Substitutions in a minibinder against a mycobacterial MmpS protein

An arginine, with a long side chain that offers both a positive charge and a surface to lie against, stands on one of the strands that form this binding site. The target is an MmpS family transport accessory protein from Mycobacteriaceae, possibly just one domain of it, and the binder is a helical protein of 73 residues. All structures and binding effects here are model predictions, and experiments might show something different.

Target sequence: MYKAHQSSEPGAVMAVPPPQAPEEFTPKHMTYELFGDVGSGGMLSYIDVDGYPHEVNLTELPWSHVETTNLSVVSGSISAQVHGGQVGCRMLVDDVVRDEQTATRQDADVTCRVKSA

Starting binder: MFKKKFKSKQEEIIFRQIVYEMYFKIKIKFGNDIKVGDVMKINFKEFYKDDYSEEEIEDALEEFKEMIKEMLN

This is the structural model for those sequences.
Amino acid sequence: MYKAHQSSEPGAVMAVPPPQAPEEFTPKHMTYELFGDVGSGGMLSYIDVDGYPHEVNLTELPWSHVETTNLSVVSGSISAQVHGGQVGCRMLVDDVVRDEQTATRQDADVTCRVKSA
Amino acid sequence: MFKKKFKSKQEEIIFRQIVYEMYFKIKIKFGNDIKVGDVMKINFKEFYKDDYSEEEIEDALEEFKEMIKEMLN
Repeated sequence: MYKAHQSSEPGAVMAVPPPQAPEEFTPKHMTYELFGDVGSGGMLSYIDVDGYPHEVNLTELPWSHVETTNLSVVSGSISAQVHGGQVGCRMLVDDVVRDEQTATRQDADVTCRVKSA
Repeated sequence: MFKKKFKSKQEEIIFRQIVYEMYFKIKIKFGNDIKVGDVMKINFKEFYKDDYSEEEIEDALEEFKEMIKEMLN
């Protein structure tokens, strides 16, 4: 039962190698996509898989961003506003569409999110 | 930064997600000179009711108001 010893045992420092490889999960990929007509410009804010915001001035569409995480549950969000009359977003986890939204209007804005995927 | 204690990392991530979504929504409507009164002009509870729990929304809104107050002082 060599591999049965996961050494965090109290009061003992087991000199076993860290079990990093067996504890690694297959990373999940979060993909953020924006599409539409940026017009004279736009703005986006995405929330990464660790919950931190990033703001980007949009000068062209489409726009995309991919992240990886070893967390078993992924969360993220993207919001955007454009001045070209149409904007859409899409979020994917491991290439599976989890959310997709579009808006068509002057100064359209849109939000897509993944919560607990 | 946040005074709320979280039961898990996932709870903290969702909390930050809501707070910064609120910030974006306010910013696109009112521009960069945001005031605490501007927060009250949007019914965030109704806006987010299908996306987050009432407790999640209320906790995030309370923190967002504090962020705006600190920015003004």

Each mutant is made from, and compared with, the best design so far, called the reference. Substitutions are always in the binder.

Q: Binder R16 touches target D50, G51 and Y52. Binder K27 meets target M43 and pairs with target E55, while binder D51 pairs with target R113 and bonds through its backbone to K115. Would you expect R16→K + K27→Y + D51→N to loosen the hold?

A: No, the predicted hold is about the same, and the reference stays. K16 keeps only target G51, Y27 keeps M43, and N51 hydrogen-bonds to R113. The salt bridges at 27 and 51 seem dispensable in this combination.

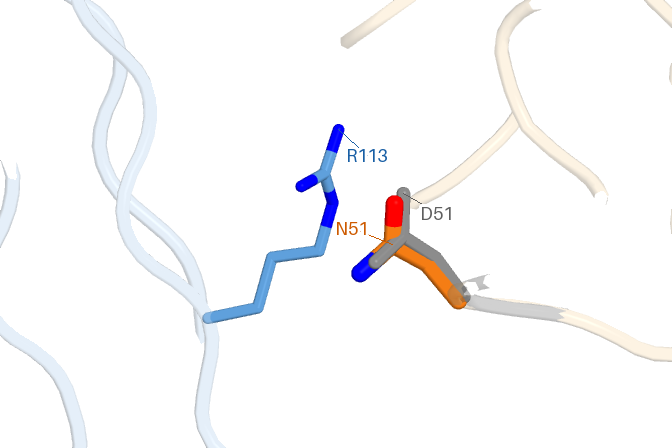
D51→N beside target R113, with the old side chain gray, the new one orange and the target blue. The close-ups each come from a single predicted structure, whose polar contacts are dashed; a bond that most other predictions lack is treated as absent in the text.

Q: I14, in the binder's first helix, rests against target K115. Can I order I14→N without worrying about losing binding?

A: Yes, binding is predicted to hold steady, and the reference is unchanged. N14 hydrogen-bonds to target S75, perhaps making up for the lost nonpolar contact.

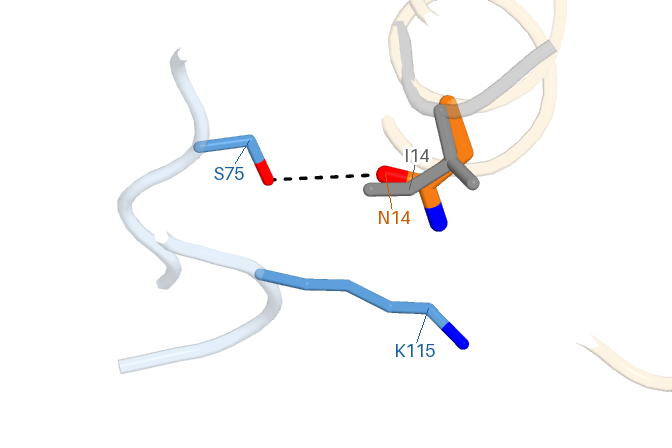
I14→N with target S75 and K115.

Q: Binder I13 and R16 both touch target D50 and G51, and binder D51 pairs with target R113. What is the impact of I13→Q + R16→E + D51→R?

A: Predicted binding falls sharply, and the model finds no reliable placement for the binder. Charge repulsion is plausible, with E16 near target D50 and R51 near R113, but no substitution can be blamed individually.

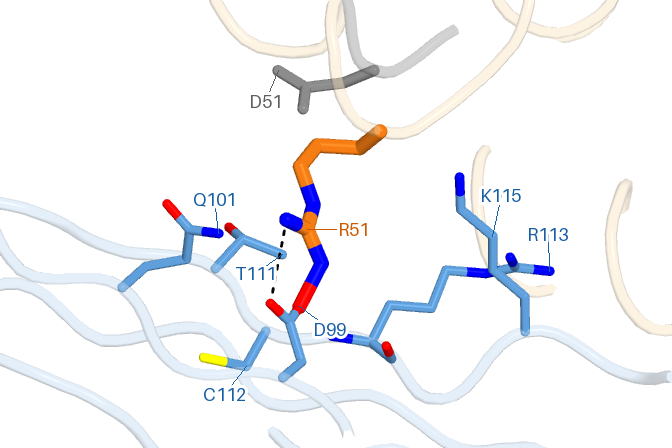
D51→R with target residues including T111, R113 and K115.

Q: Binder K27 lies against target M43 and forms a salt bridge with target E55. Would you expect K27→Y alone to loosen the hold?

A: No, the computed hold is essentially unchanged, so K27 stays. Tyrosine keeps the M43 contact, suggesting that covering this methionine can be enough without the charge pair.

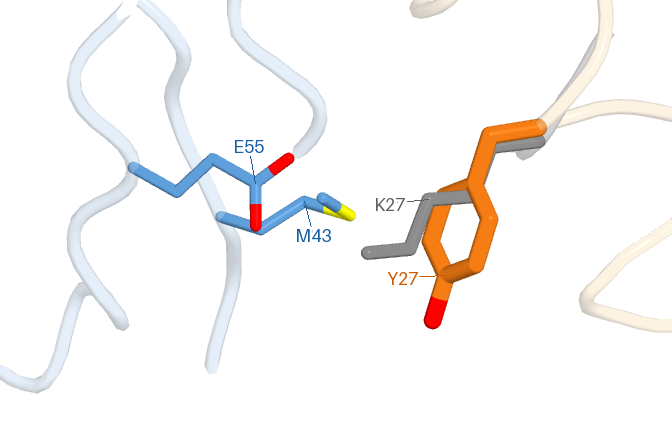
K27→Y with target M43 and E55.

Q: Along the first helix, R16 bonds to the backbone of target D50, E21 engages target S77 and R113, and K25 pairs with target D109. Is R16→V + E21→T + K25→I safe to order?

A: No, predicted binding drops steeply, leaving no trustworthy docked arrangement. Shorter, uncharged side chains cannot keep the salt bridges, and their branching near the backbone may also weaken the helix. Their separate shares are unknown.

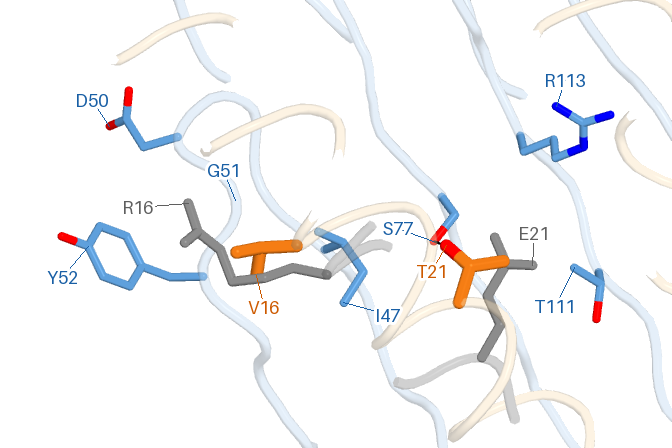
E21→T and R16→V with target residues including D50, G51, S77 and R113.

Q: Binder K25 forms a salt bridge with target D109. How does K25→R affect binding strength?

A: Predicted strength increases, and this mutant becomes the reference. R25 keeps the bridge and adds a hydrogen bond to target T111, probably because arginine's broad charged tip can serve both neighbors. Binder Q17 also gains a bond to the backbone of target V114, while E21 lets go of S77.

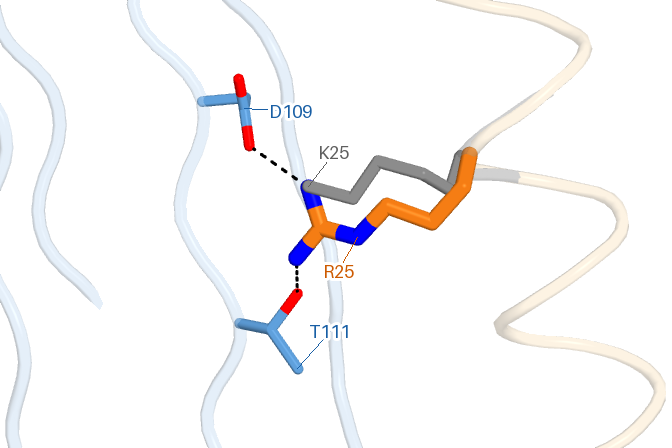
K25→R with target D109 and T111.

Q: Binder Q10 touches target V73 and bonds to S75 and the K115 backbone. Binder Y20 lies on target I47 and P53, and E21 pairs with R113. Would you expect Q10→H + Y20→F + E21→L to loosen the hold?

A: Yes, the modelled hold loosens, and the mutant is set aside. F20 keeps the same partners, but H10 touches V73 and S116 without hydrogen bonds, and L21 only grazes the target. R25 also loses its bond to T111. The missing polar links are the likely cost.

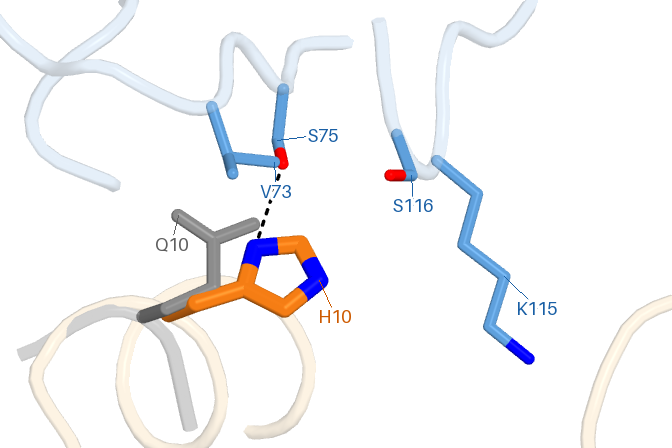
Q10→H with target V73, S75, K115 and S116.

Q: I13, in the first helix, sits against target D50 and G51. Can I order I13→A without losing binding?

A: Yes, binding is predicted to improve, making this the new reference. A13 just brushes target S75, while binder R16 gains a bond to the backbone of target G51. A small, helix-friendly residue may let its neighbors settle better.

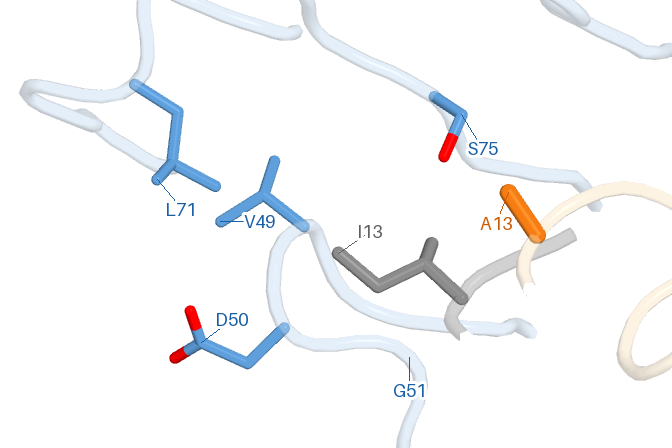
I13→A with target residues including D50, G51 and S75.

Q: Binder R25 engages target D109 and T111, and K27 meets target M43 and E55. The binder's loop residue Y52 lies along target R113 and K115, bonding to R113. What is the impact of R25→Y + K27→Y + Y52→W?

A: Predicted strength decreases greatly. Y25 finds no lasting partner, Y27 keeps M43, and W52 keeps its packing but lacks the hydrogen bond. Since K27→Y alone was neutral earlier, suspicion falls on positions 25 and 52.

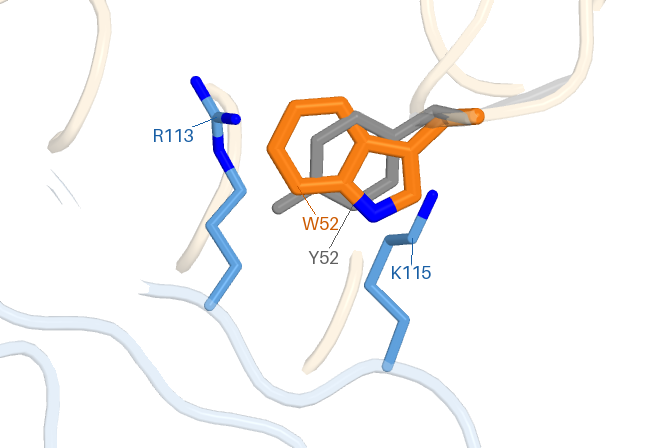
Y52→W with target R113 and K115, the old binder laid onto the new pose.

Q: Binder R25 links target D109 and T111. Would you expect R25→L to loosen the hold?

A: Yes, the predicted hold is far looser. Leucine makes no stable contact, and the bond from binder Q17 to target V114 disappears. A short hydrocarbon apparently cannot replace a long, positive side chain at this polar patch.

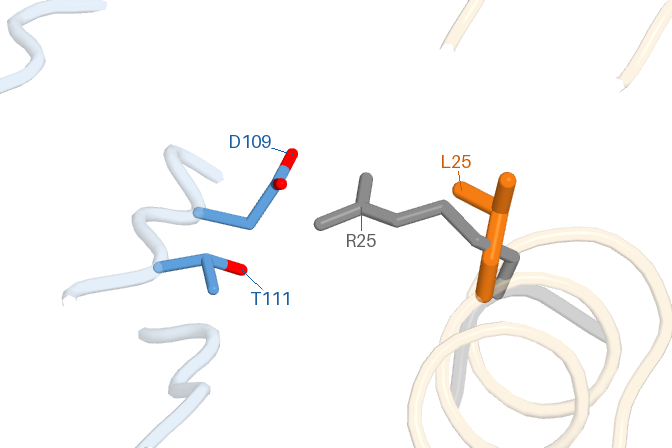
R25→L with target D109 and T111.

Q: Binder M40, in the second helix, and N43, in a loop, stay clear of the target, whereas R25 engages D109 and T111. Can I order R25→K + M40→A + N43→D without worry?

A: No, binding is predicted to drop. K25 keeps the salt bridge but loses T111, matching the earlier advantage of arginine. A40 and D43 remain off the interface, though they could affect the fold.

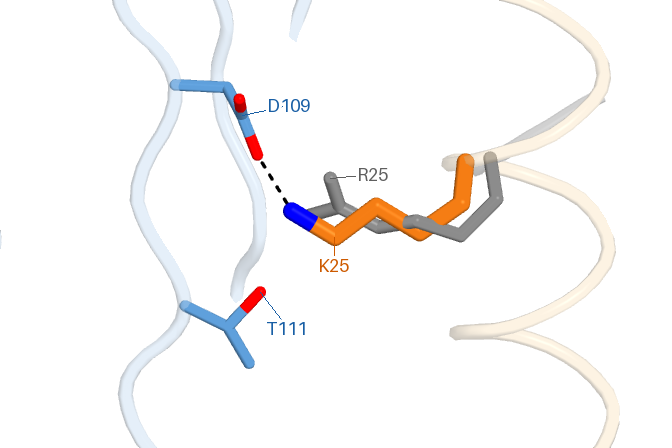
R25→K with target D109 and T111.

Q: Binder Y52 lies along target R113 and K115 and hydrogen-bonds to R113. What does Y52→Q do to binding strength?

A: Computed strength falls sharply. Q52 scarcely reaches K115, and binder D51 no longer nestles against R113. Glutamine can form hydrogen bonds, but it probably lacks the broad face needed to cover these long, positive side chains.

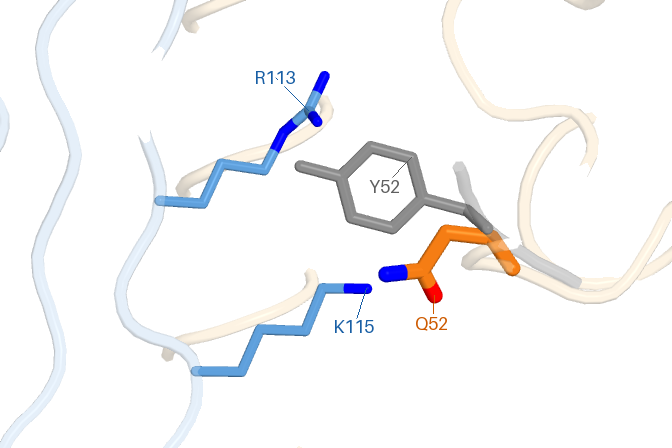
Y52→Q with target R113 and K115.

Q: Binder Q17 touches target I47 and S77 and bonds to the backbones of G76 and V114. Would you expect Q17→F to loosen the hold?

A: No, the predicted hold is about equal, and Q17 is retained. The binder shifts, with F17 against target I47, S75 and G76 and binder Q10 now bonding to target S72. These new contacts seem to offset the lost backbone bonds.

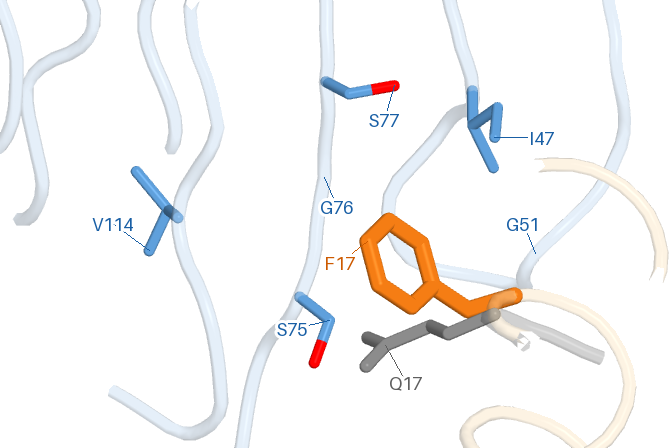
Q17→F with target residues including I47, S75, G76 and V114, the old binder laid onto the new pose.

Q: I28, late in the first helix, rests on target Q81 and D109. Is I28→L safe to order?

A: No, predicted binding declines. L28 keeps Q81 but loses D109. The two side chains are the same size, so the position of the branch probably matters to the fit.

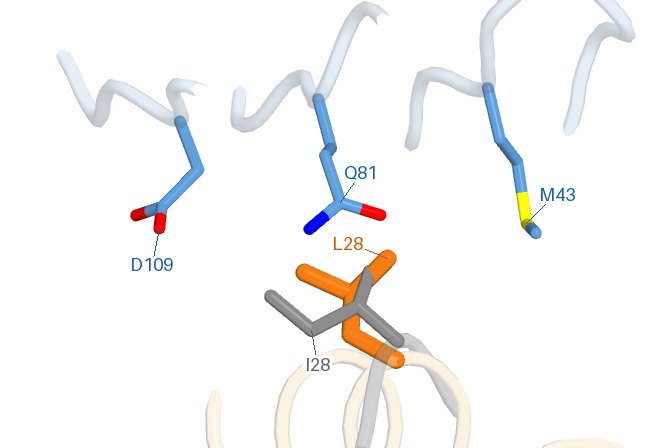
I28→L with target M43, Q81 and D109.

Q: Binder Y52 covers target R113 and K115. What is the impact of Y52→N?

A: Predicted strength decreases greatly. N52 makes only a glancing contact with K115, and binder D51 again loses its packing against R113. Binder Y48 now touches R113, apparently without compensating. As with glutamine, an amide seems a poor stand-in for the ring.

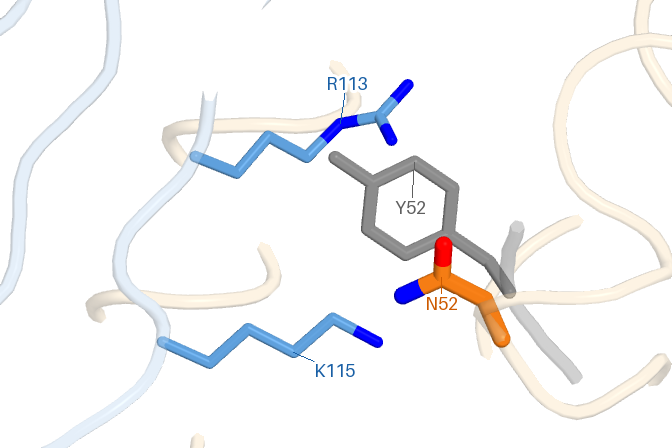
Y52→N with target R113 and K115.

Q: Binder R25 pairs with target D109 and bonds to T111. Would you expect R25→I to loosen the hold?

A: Yes, the modelled hold is much looser. I25 only skims T111, and the bonds from binder Q10 and Q17 to the target backbone at K115 and V114 vanish. As with leucine, losing both charge and reach is the likely cause.

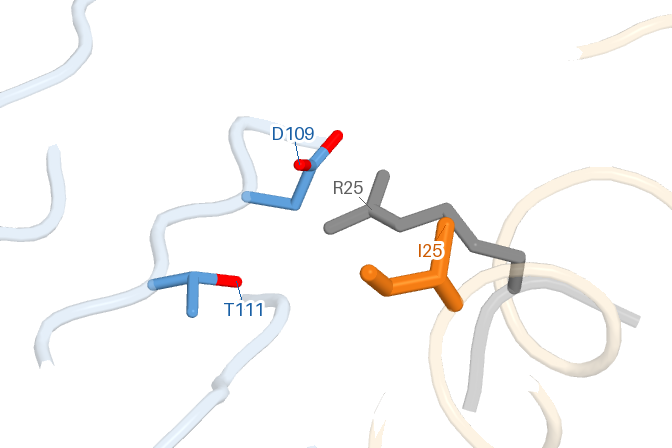
R25→I with target D109 and T111.

Q: Binder I14 rests against target K115. Can I order I14→D without worrying about losing binding?

A: No, binding is predicted to fall steeply. D14 hardly meets K115 and forms no salt bridge, while binder Q10 loses its bond to the K115 backbone. Because neutral asparagine was tolerated, the problem may be a negative charge left without a partner.

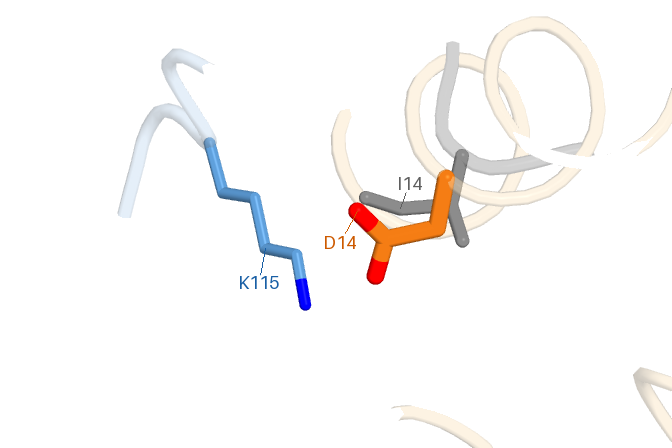
I14→D with target K115.

Q: Binder K9 has no regular partner, A13 brushes target S75, and E21 touches T111 and pairs with R113. How does K9→Q + A13→L + E21→M affect binding strength?

A: Predicted strength decreases greatly. Q9 reaches target L71, L13 meets D50, V73 and S75, and M21 lies on S77, T111 and R113. This wider contact seems not to repay the lost salt bridge or the renewed bulk at 13, though their effects cannot be separated.

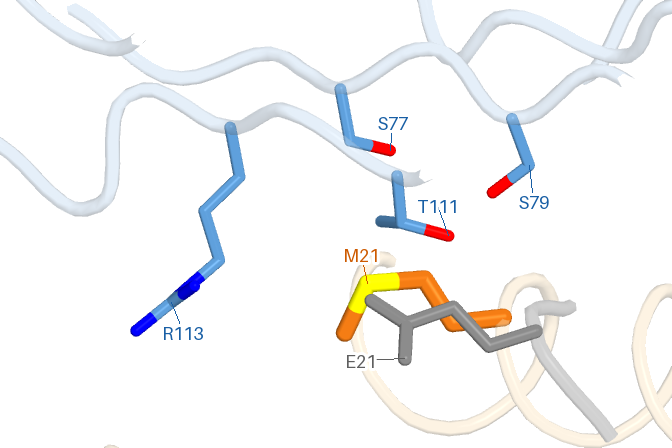
E21→M with target S77, S79, T111 and R113.

Q: Binder I14 touches target K115, while binder Y23 in the first helix and binder E55 in the fourth make no lasting contact. Would you expect I14→N + Y23→L + E55→K to loosen the hold?

A: No, the predicted hold tightens, and this mutant becomes the reference. N14 only grazes K115, and L23 and K55 stay off the target, so the contacts do not explain the gain. I14→N alone was neutral on an earlier reference, and no single substitution can take the credit.

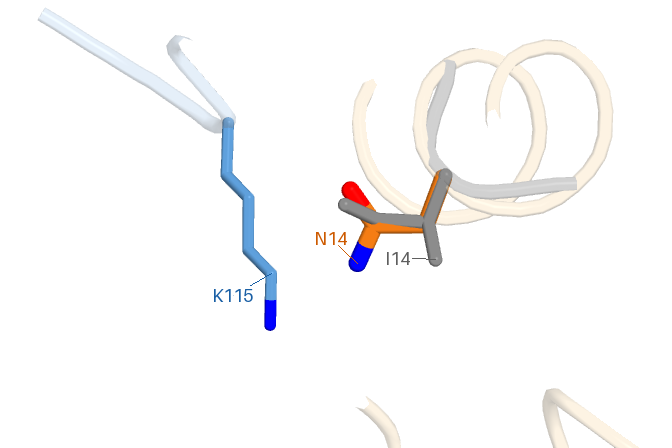
I14→N with target K115.

The best design overall carries I13→A + I14→N + Y23→L + K25→R + E55→K. It is predicted to bind far better than the start, with a confidently modelled interface.

Final binder: MFKKKFKSKQEEANFRQIVYEMLFRIKIKFGNDIKVGDVMKINFKEFYKDDYSEKEIEDALEEFKEMIKEMLN

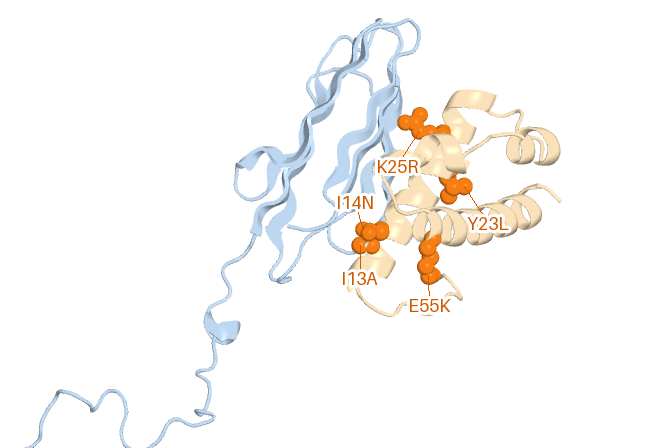
The final complex, with the target pale blue, the binder pale orange and the side chains that differ from the start as orange spheres.

The predictions favor a binder that meets the target's charged residues with well-fitted partners. Target D109 and T111 want a long, positive side chain at binder position 25, with arginine ahead of lysine and nonpolar replacements far behind. Target R113 and K115 want an aromatic face at binder position 52, where tyrosine also supplies a hydrogen bond. Binder E21 and D51 add salt bridges to R113. Glutamate is worth keeping at 21, although its replacements all fared worse in company with other substitutions, and asparagine is tolerated at 51 in one combination.

Elsewhere, binder Y20 covers target I47 and P53, the never-varied F24 covers M43, S79 and A80, and isoleucine at 28 fits Q81 and D109 better than leucine. Binder Q10, R16 and Q17 hydrogen-bond to the target's backbone, though 17 also accepts phenylalanine in a shifted pose, and 27 accepts lysine or tyrosine. The predictions favor a small residue at 13 and a neutral one at 14. They argue against aspartate at 14, amides at 52, and trading the salt bridge at 25 for nonpolar bulk.